# Designing a minibinder against a Bacillota sporulation protein

The target was a sporulation protein from Bacillota, possibly a single domain of it. Its binding site lay mainly on two stretches of beta strand and their adjoining loops, offering both tyrosine rings and exposed backbone.

Target sequence: MSKIRKSPQKQTAIRAKEAFTESLRLPRDVMLGASILTLIGDTELLVENYRGILEYTQECILLQGKHTRIRIEGCCLKIVYYTNEDMKIAGKISGVRYL

The starting design was a helical minibinder of 87 residues: SDEQLEFLIEVLEDVEKIESKKDIKKLAKKISKKVEEFYKEYEKYGLKEDFTNFLIALLNILADEDEELFKEMRVYLLDILNEVVAN

Here is the predicted structure of the unmutated complex.
């Protein structure tokens, strides 16, 4: 699942005169700030819209989402790459749970 | 460790003072030097959890506070973190 079209609103003050128009356009079904998890089998997990890393071992990666924590369980877990918005985890994934 | 926590606070203060790319390069070099010092302590004393938590906190700070500095350092810091976690 790719990113939602309307990326999070990271607007500057120059948007002040357009703020009213954008409020009327508020996405009804947009998952702003919600984490999006894409599991490919049990070996790869793509996480979108996470806030930070809370724990990282080969058996557990704990991430902070907007309102919940996301616990990835398994073995040989590795963060392959990440950016401010996206993270790719590889390994043998045995569970994903919200805390 | 207390020294790791003090350095994390120092990084937070230094990030607030960034005004140019020169400041970013200078801070990145400072962070690299300190990370090497703490890496040597980890190798010597086997303090895996302490060093892992330090690297995680550092990466979180950089990701939250300055995108350019984070992009500068993320591959380097992640490589070290992954090495430590795998051991």
């Amino acid at each position: 699942m790719s990113k939602i079209r309307k990326s999070p609103q990271k607007q500057t003050a120059i948007r002040a005169k357009e703020a009213f128009t954008e409020s009327l356009r508020l996405p009804r079904d947009v998952m702003l700030g919600a984490s999006i998890l894409t599991l490919i089998g049990d070996t790869e997990l793509l996480v979108e819209n996470y806030r930070g890393i809370l724990e990282y071992t080969q058996e557990c990666i704990l991430l902070q989402g907007k309102h919940t924590r996301i616990r990835i369980e398994g073995c040989c877990l590795k963060i392959v790459y990440y950016t401010n918005e996206d993270m790719k985890i590889a390994g043998k994934i045995s569970g994903v749970r919200y805390l | 460790s207390d020294e790791q926590l003090e350095f994390l606070i120092e990084v937070l203060e230094d990030v607030e003072k960034i005004e140019s790319k020169k400041d970013i390069k200078k801070l990145a070099k400072k962070i690299s030097k300190k990370v090497e010092e703490f890496y040597k302590e980890y190798e010597k004393y086997g303090l895996k959890e302490d060093f892992t938590n330090f690297l995680i906190a550092l990466l979180n700070i950089l990701a939250d506070e300055d995108e350019e500095l984070f992009k500068e350092m993320r591959v380097y810091l992640l490589d070290i973190l992954n090495e430590v976690v795998a051991n």

Structures and binding outcomes alike came from prediction, and nothing was measured. Initially, the binder's helix 3 lay against target Ile53, Glu55, Tyr82 and Asn84, while helix 4 ran across target Tyr56 to Gln58 and Lys78 to Asn84. At each step, a script mutated the incumbent, meaning the best design so far, and the variant was compared with it. All mutations were in the binder.

1. R74H, N82F and A86Y, all in helix 4, were predicted to diminish binding sharply. Binder Arg74 had hydrogen-bonded to the backbone of target Tyr82, and binder Asn82 to target Tyr56 and the backbone of target Ile79. Binder Ala86 had only grazed target Gln58. Phenylalanine cannot replace an amide's hydrogen bonds, a plausible cost, but the variant had no reliable pose from which to apportion blame. The starting design remained the incumbent.

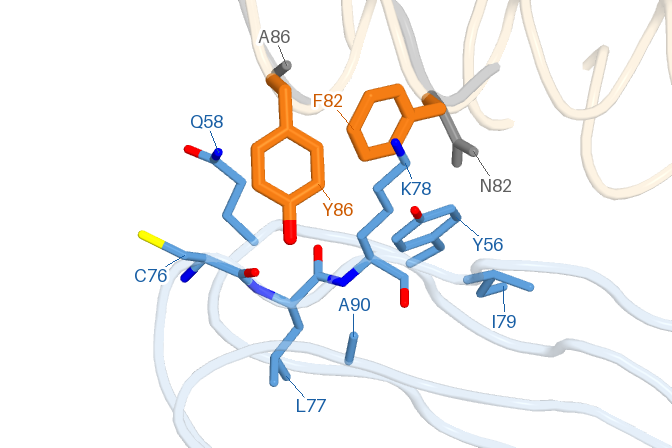
N82F and A86Y near target Tyr56, Gln58, Lys78 and Ile79, with old side chains gray, new ones orange and target residues blue. Throughout, dashed lines are the polar contacts of just the one model drawn; some don't hold up in repeat predictions, and the text doesn't count them.

2. With I56Y in helix 3 and L81W in helix 4, the design was expected to be a much weaker binder. Binder Ile56 had packed against target Ile53 and Glu55, and binder Leu81 against target Tyr56. Two large rings may have been too much for this stretch of strand, although the model could not place the variant with confidence. Both were discarded.

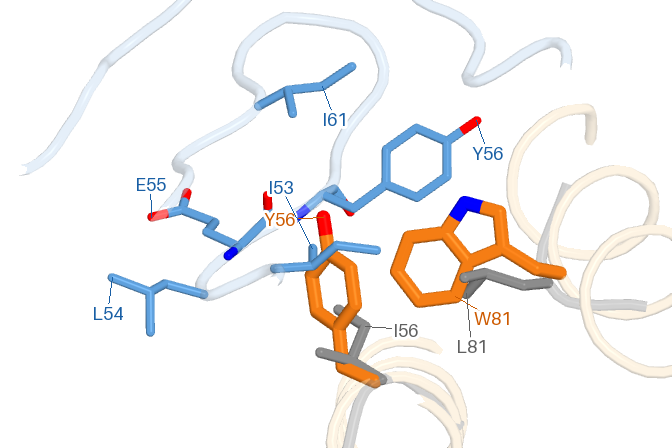
I56Y and L81W beside target Ile53, Glu55 and Tyr56.

3. The helix 3 pair T52P and I56L was computed to be highly unfavorable and was dropped. Binder Thr52 had hardly reached target Tyr56, but proline can disturb a helix regardless of contacts, and leucine would reshape the side chain resting on target Ile53. No dependable pose emerged to distinguish these possibilities.

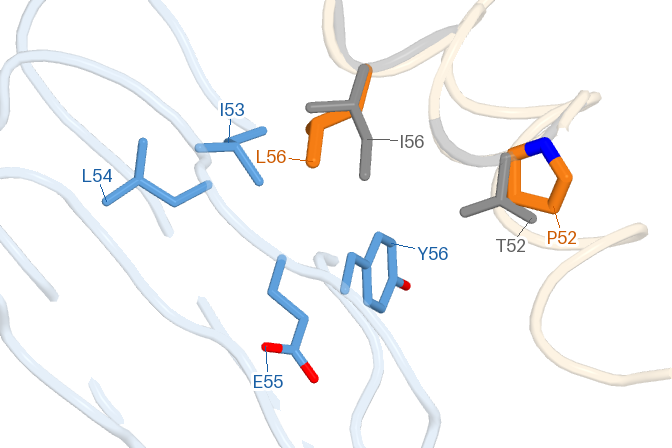
I56L and T52P alongside the target strand from Ile53 to Tyr56.

4. I56M and L59V, also in helix 3, made the design less likely to bind, by the model. Binder Met56 kept the contacts with target Ile53 and Glu55 and added Leu54 and Tyr56, while binder Val59 still met target Tyr82, as leucine had. However, the pose shifted, binder Ala63 lost its backbone hydrogen bond to target Asn84, and binder Leu78 left target Tyr81. Those losses may have outweighed the methionine's wider reach. The incumbent stayed.

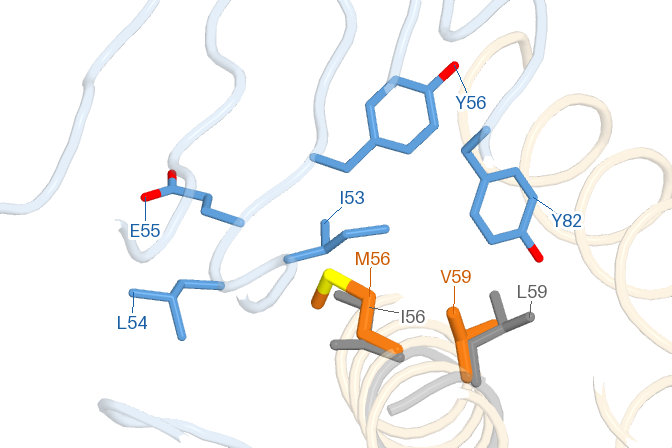
I56M and L59V with target Ile53 through Tyr56 and Tyr82.

5. Combining L59M in helix 3 with E67Y in the following loop was expected to hurt badly. Binder Leu59 had rested on target Tyr82, whereas binder Glu67 had just brushed target Asn84. Flexible methionine might support the ring less well than leucine, but without a credible pose this remained conjecture. Neither mutation was kept.

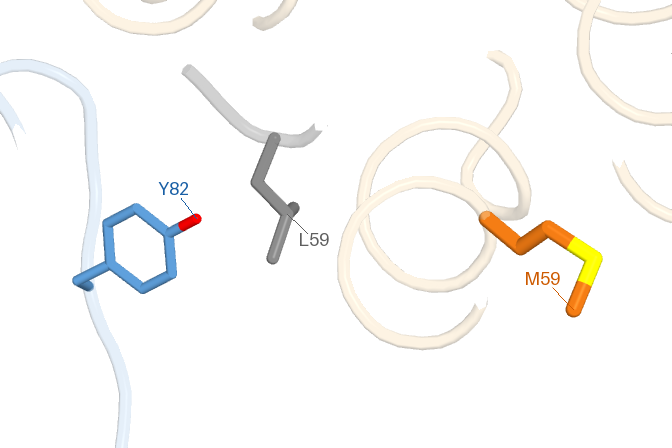
L59M next to target Tyr82.

6. A far weaker binder was predicted for R74H with A86P, and the pair was set aside. Histidine probably could not reach the backbone of target Tyr82 as binder Arg74 had, and proline could have distorted the end of helix 4 near target Gln58. The model found no convincing placement, and R74H had again come with another suspect.

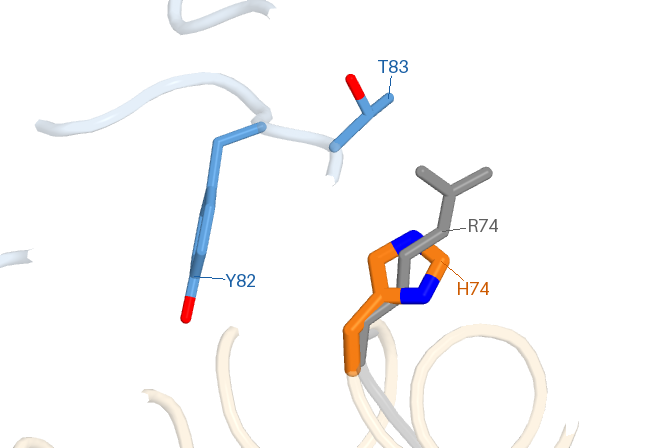
R74H near target Tyr82 and Thr83.

7. N60A, L81H and A86F together were much less likely to bind, by the model. Alanine removed the helix 3 amide that had hydrogen-bonded to the backbone of target Ile53. In helix 4, histidine put a polar ring where leucine had packed on target Tyr56, and phenylalanine added bulk near target Gln58. Any of these could have mattered, as the pose was unresolved. The starting design stood.

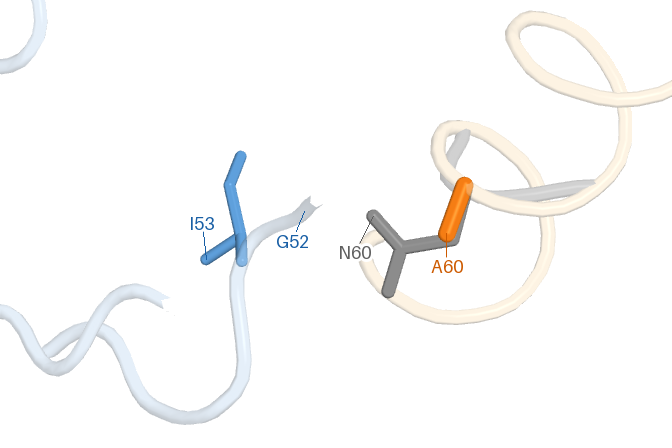
N60A beside target Gly52 and Ile53.

8. L5F in helix 1, with T52R and A63K in helix 3, was predicted to boost binding. Binder Ala63 had offered a backbone hydrogen bond to target Asn84. In a shifted pose, Lys63 hydrogen-bonded to the backbones of target Tyr50 and Asn84 and packed against both, as well as target Arg51. Binder Phe5 made no persistent contact, and binder Arg52 only skimmed target Tyr56 and Thr57. A side chain long enough to bridge two target loops seemed the likeliest benefit, though it was not tested alone. All three mutations entered the new incumbent.

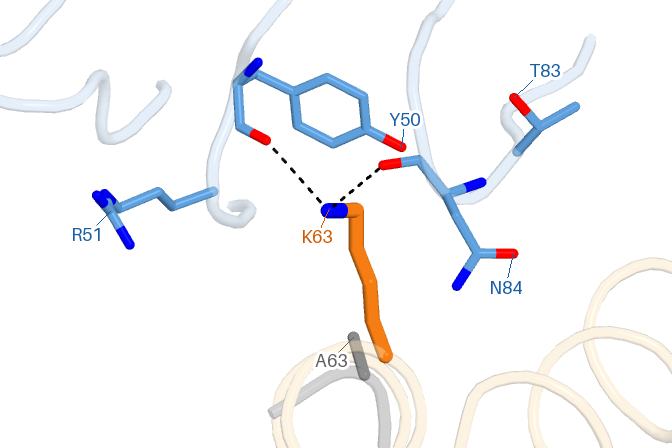
A63K among target Tyr50, Arg51, Thr83 and Asn84.

9. R52I in helix 3 and N82H in helix 4 were computed to be strongly unfavorable. Binder position 52 remained marginal, but binder His82 retained only packing on target Lys78, losing the asparagine's hydrogen bonds to target Tyr56 and the Ile79 backbone. The pose shifted, and new contacts between helix 1 and target Phe20 evidently did not compensate. The result suggested that polarity alone could not replace the amide's geometry. The incumbent was unchanged.

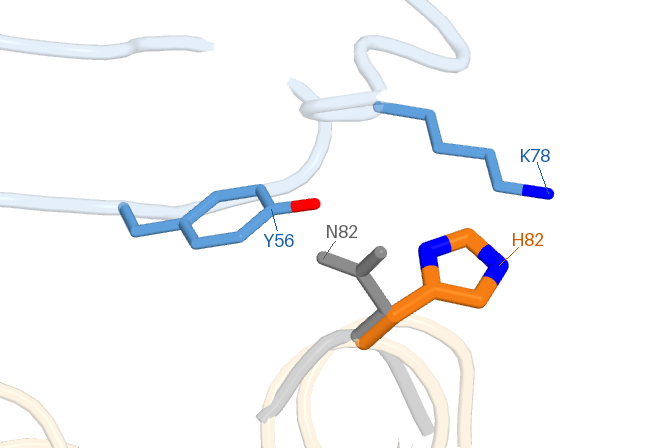
N82H with target Tyr56 and Lys78.

10. The loop mutation E67Q, paired with N82M in helix 4, was expected to give a much weaker binder. Binder Glu67 had packed on target Asn84 close to target Glu85, so glutamine should have eased a charge repulsion. Methionine, however, could not reproduce the two hydrogen bonds of binder Asn82. Their loss was the more plausible explanation, though no trustworthy pose confirmed it. The variant was rejected.

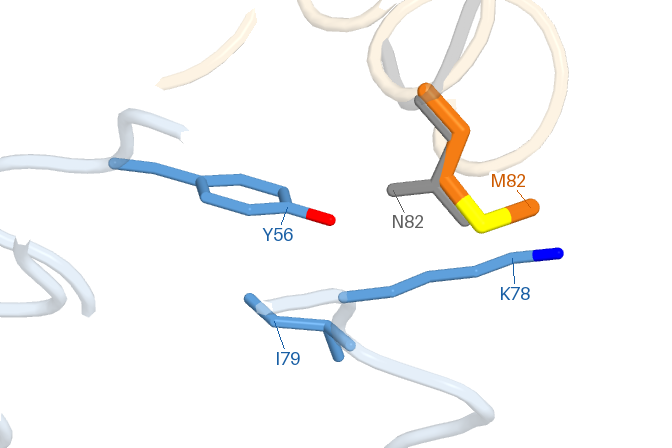
N82M near target Tyr56, Lys78 and Ile79.

11. Two conservative helix 4 mutations, L78I and V85L, were predicted to diminish binding greatly. In a shifted pose, binder Ile78 kept target Ile79 and Tyr82 but lost Tyr81. Binder Leu85 still packed on target Tyr56, but gave up valine's packing on target Thr57 and Gln58, gaining a backbone hydrogen bond to the latter. Shape apparently mattered here as well as hydrophobicity, and the original residues were retained.

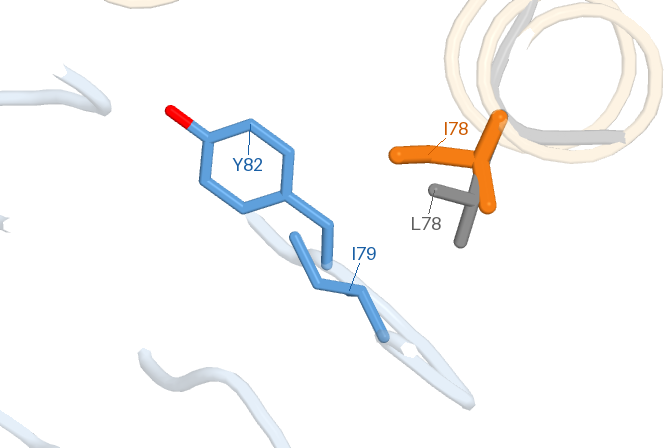
L78I against target Ile79 and Tyr82.

12. L12V in helix 1, with F70L and L78G in helix 4, was expected to hurt severely. Binder position 12 had no stable target contact before or after. Binder Leu70 lost the phenylalanine's packing on target Tyr82, Thr83 and Asn84, and binder Gly78 scarcely reached target Tyr82. The binder adopted a different pose, probably because so much nonpolar surface had gone and glycine also loosens helices. The incumbent held.

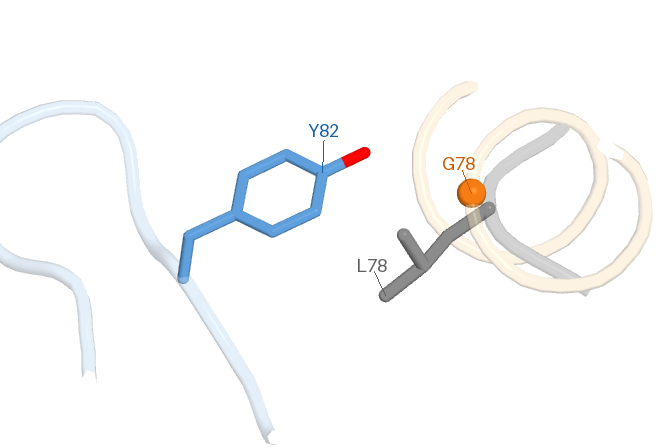
L78G near target Tyr82.

13. Introducing L12A in helix 1 and D66E in the loop after helix 3 gave what was expected to be a stronger binder. Binder Ala12 made no lasting target contact, but binder Glu66, one methylene longer than aspartate, gained a hydrogen bond to target Asn84. As the pose shifted, binder Phe5 met target Phe20 and the backbone of binder Leu59 hydrogen-bonded to target Tyr82, while binder Phe70 lost its packing. Either the added reach or repacking around the smaller alanine could have contributed. Both were carried forward.

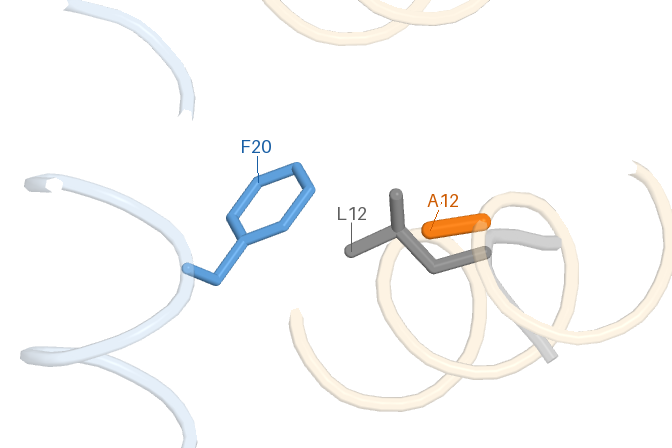
L12A shown with target Phe20.

14. K63L in helix 3 and E65D in the adjacent loop left predicted binding essentially unchanged. Binder Leu63 lost lysine's hydrogen bonds but packed against target Tyr50, Tyr82, Thr83 and Asn84. Binder position 65 traded a glancing contact with target Arg28 for one with target Asn84. Filling the space between the target loops may therefore have mattered as much as hydrogen bonding. The incumbent kept Lys63 and Glu65.

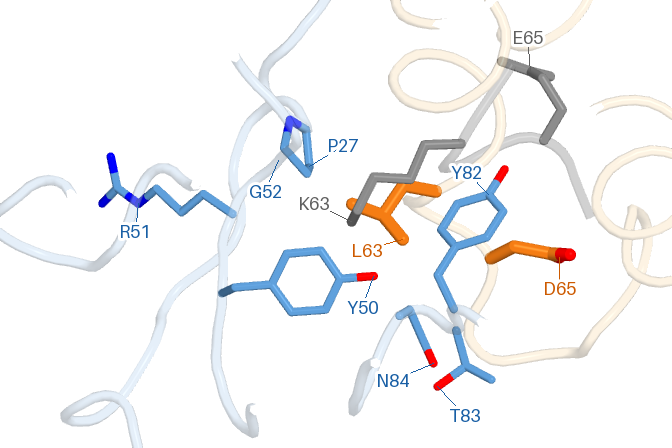
K63L and E65D with target Tyr50, Arg51, Tyr82 and Asn84.

15. N60I and K63E in helix 3, with L78V in helix 4, were computed to be very unfavorable. Isoleucine removed the hydrogen bond from binder Asn60 to the backbone of target Ile53. Glutamate offered neither lysine's hydrogen-bond donor nor leucine's nonpolar surface, and valine shortened the side chain lying on target Ile79 and Tyr81. The pose was too uncertain to separate these effects, and none of the three was adopted.

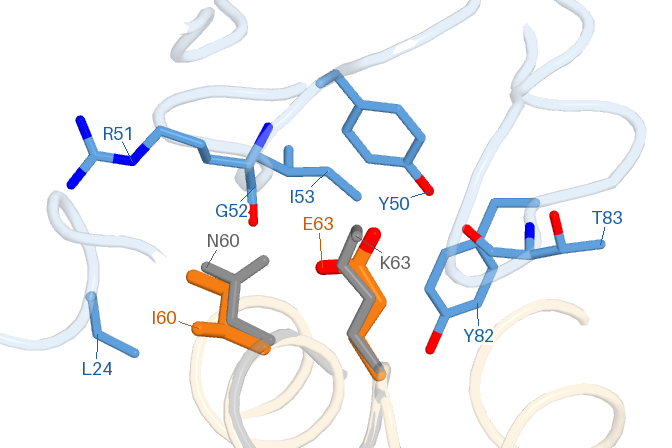
K63E and N60I near target Tyr50, Arg51, Gly52 and Ile53.

16. A57G in helix 3 and R74K in helix 4 were expected to help. Binder Gly57, like alanine, only grazed target Leu24. Binder Arg74 had by now lost its hydrogen bond and simply packed on target Tyr82, which lysine also did. Binder Asn82 stopped packing on target Tyr56 but kept its hydrogen bonds. The contacts did not explain the predicted gain. This variant became the incumbent.

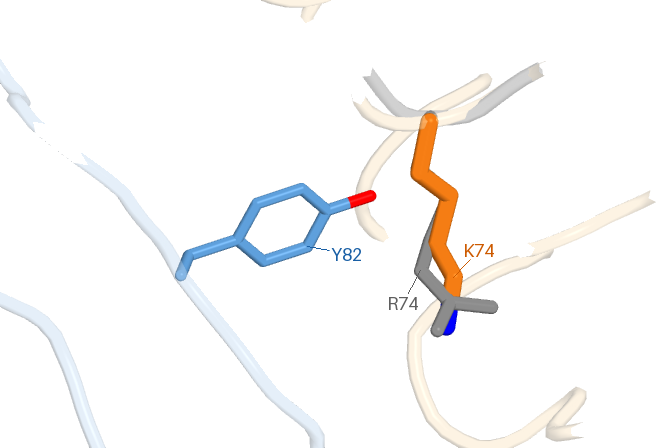
R74K beside target Tyr82.

17. L59M in helix 3 with L78Y in helix 4 made binding far less likely, by the model. Binder Tyr78 hydrogen-bonded to target Tyr50 and packed on target Ile53, Ile79 and Tyr82, but left Tyr81. In the shifted pose, binder Met59 lost both of leucine's interactions with target Tyr82, and binder Lys63 and Lys74 also came off that ring. The bulky tyrosine may have displaced this packing, although methionine could share the blame. Both were discarded.

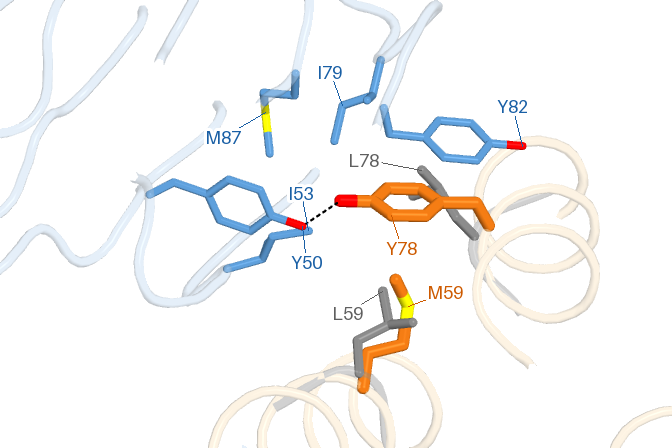
L78Y and L59M with target Tyr50, Ile53, Ile79 and Tyr82.

The best design overall came from step 16 and carried L5F, L12A, T52R, A57G, A63K, D66E and R74K. It was expected to be a much stronger binder than the starting design, and its interface was predicted with confidence.

Final sequence: SDEQFEFLIEVAEDVEKIESKKDIKKLAKKISKKVEEFYKEYEKYGLKEDFRNFLIGLLNILKDEEEELFKEMKVYLLDILNEVVAN

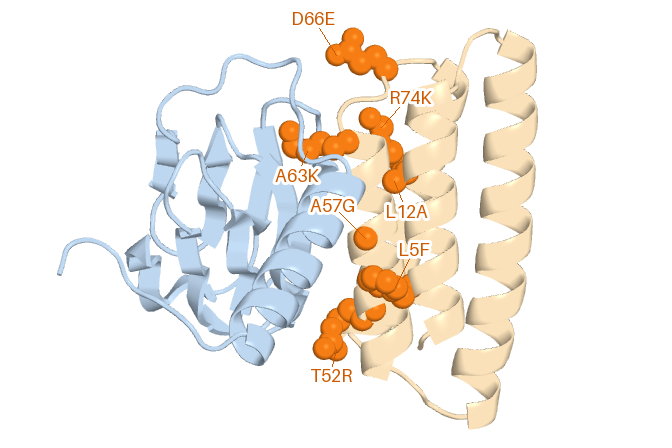
The final complex, with the target pale blue, the binder pale orange and side chains that differ from the start as orange spheres.

Because mutations always came in groups, preferences at single positions were inferences. The predictions favored small amides at binder positions 60 and 82, where asparagines hydrogen-bonded to the backbones of target Ile53 and Ile79, and the latter asparagine also to target Tyr56. Around these they favored closely fitted aliphatic residues: binder Ile56 on target Ile53, binder Leu59 on target Tyr82, binder Leu78 on target Ile79 and Tyr81, and binder Leu81 and Val85 on target Tyr56.

Near target Tyr50 and Asn84, the model preferred reach, with lysine or leucine at binder position 63 and glutamate at 66. Binder Lys74 sufficed to pack on target Tyr82. At the margins of the final interface, binder Phe5 and Ile9 covered target Phe20, binder Ile61 met target Leu24, and binder Arg52 hydrogen-bonded to the backbone of target Tyr56. The predictions argued against replacing either asparagine, putting proline in the interface helices, or reshaping the aliphatic contacts, whether with large rings or with seemingly conservative substitutions.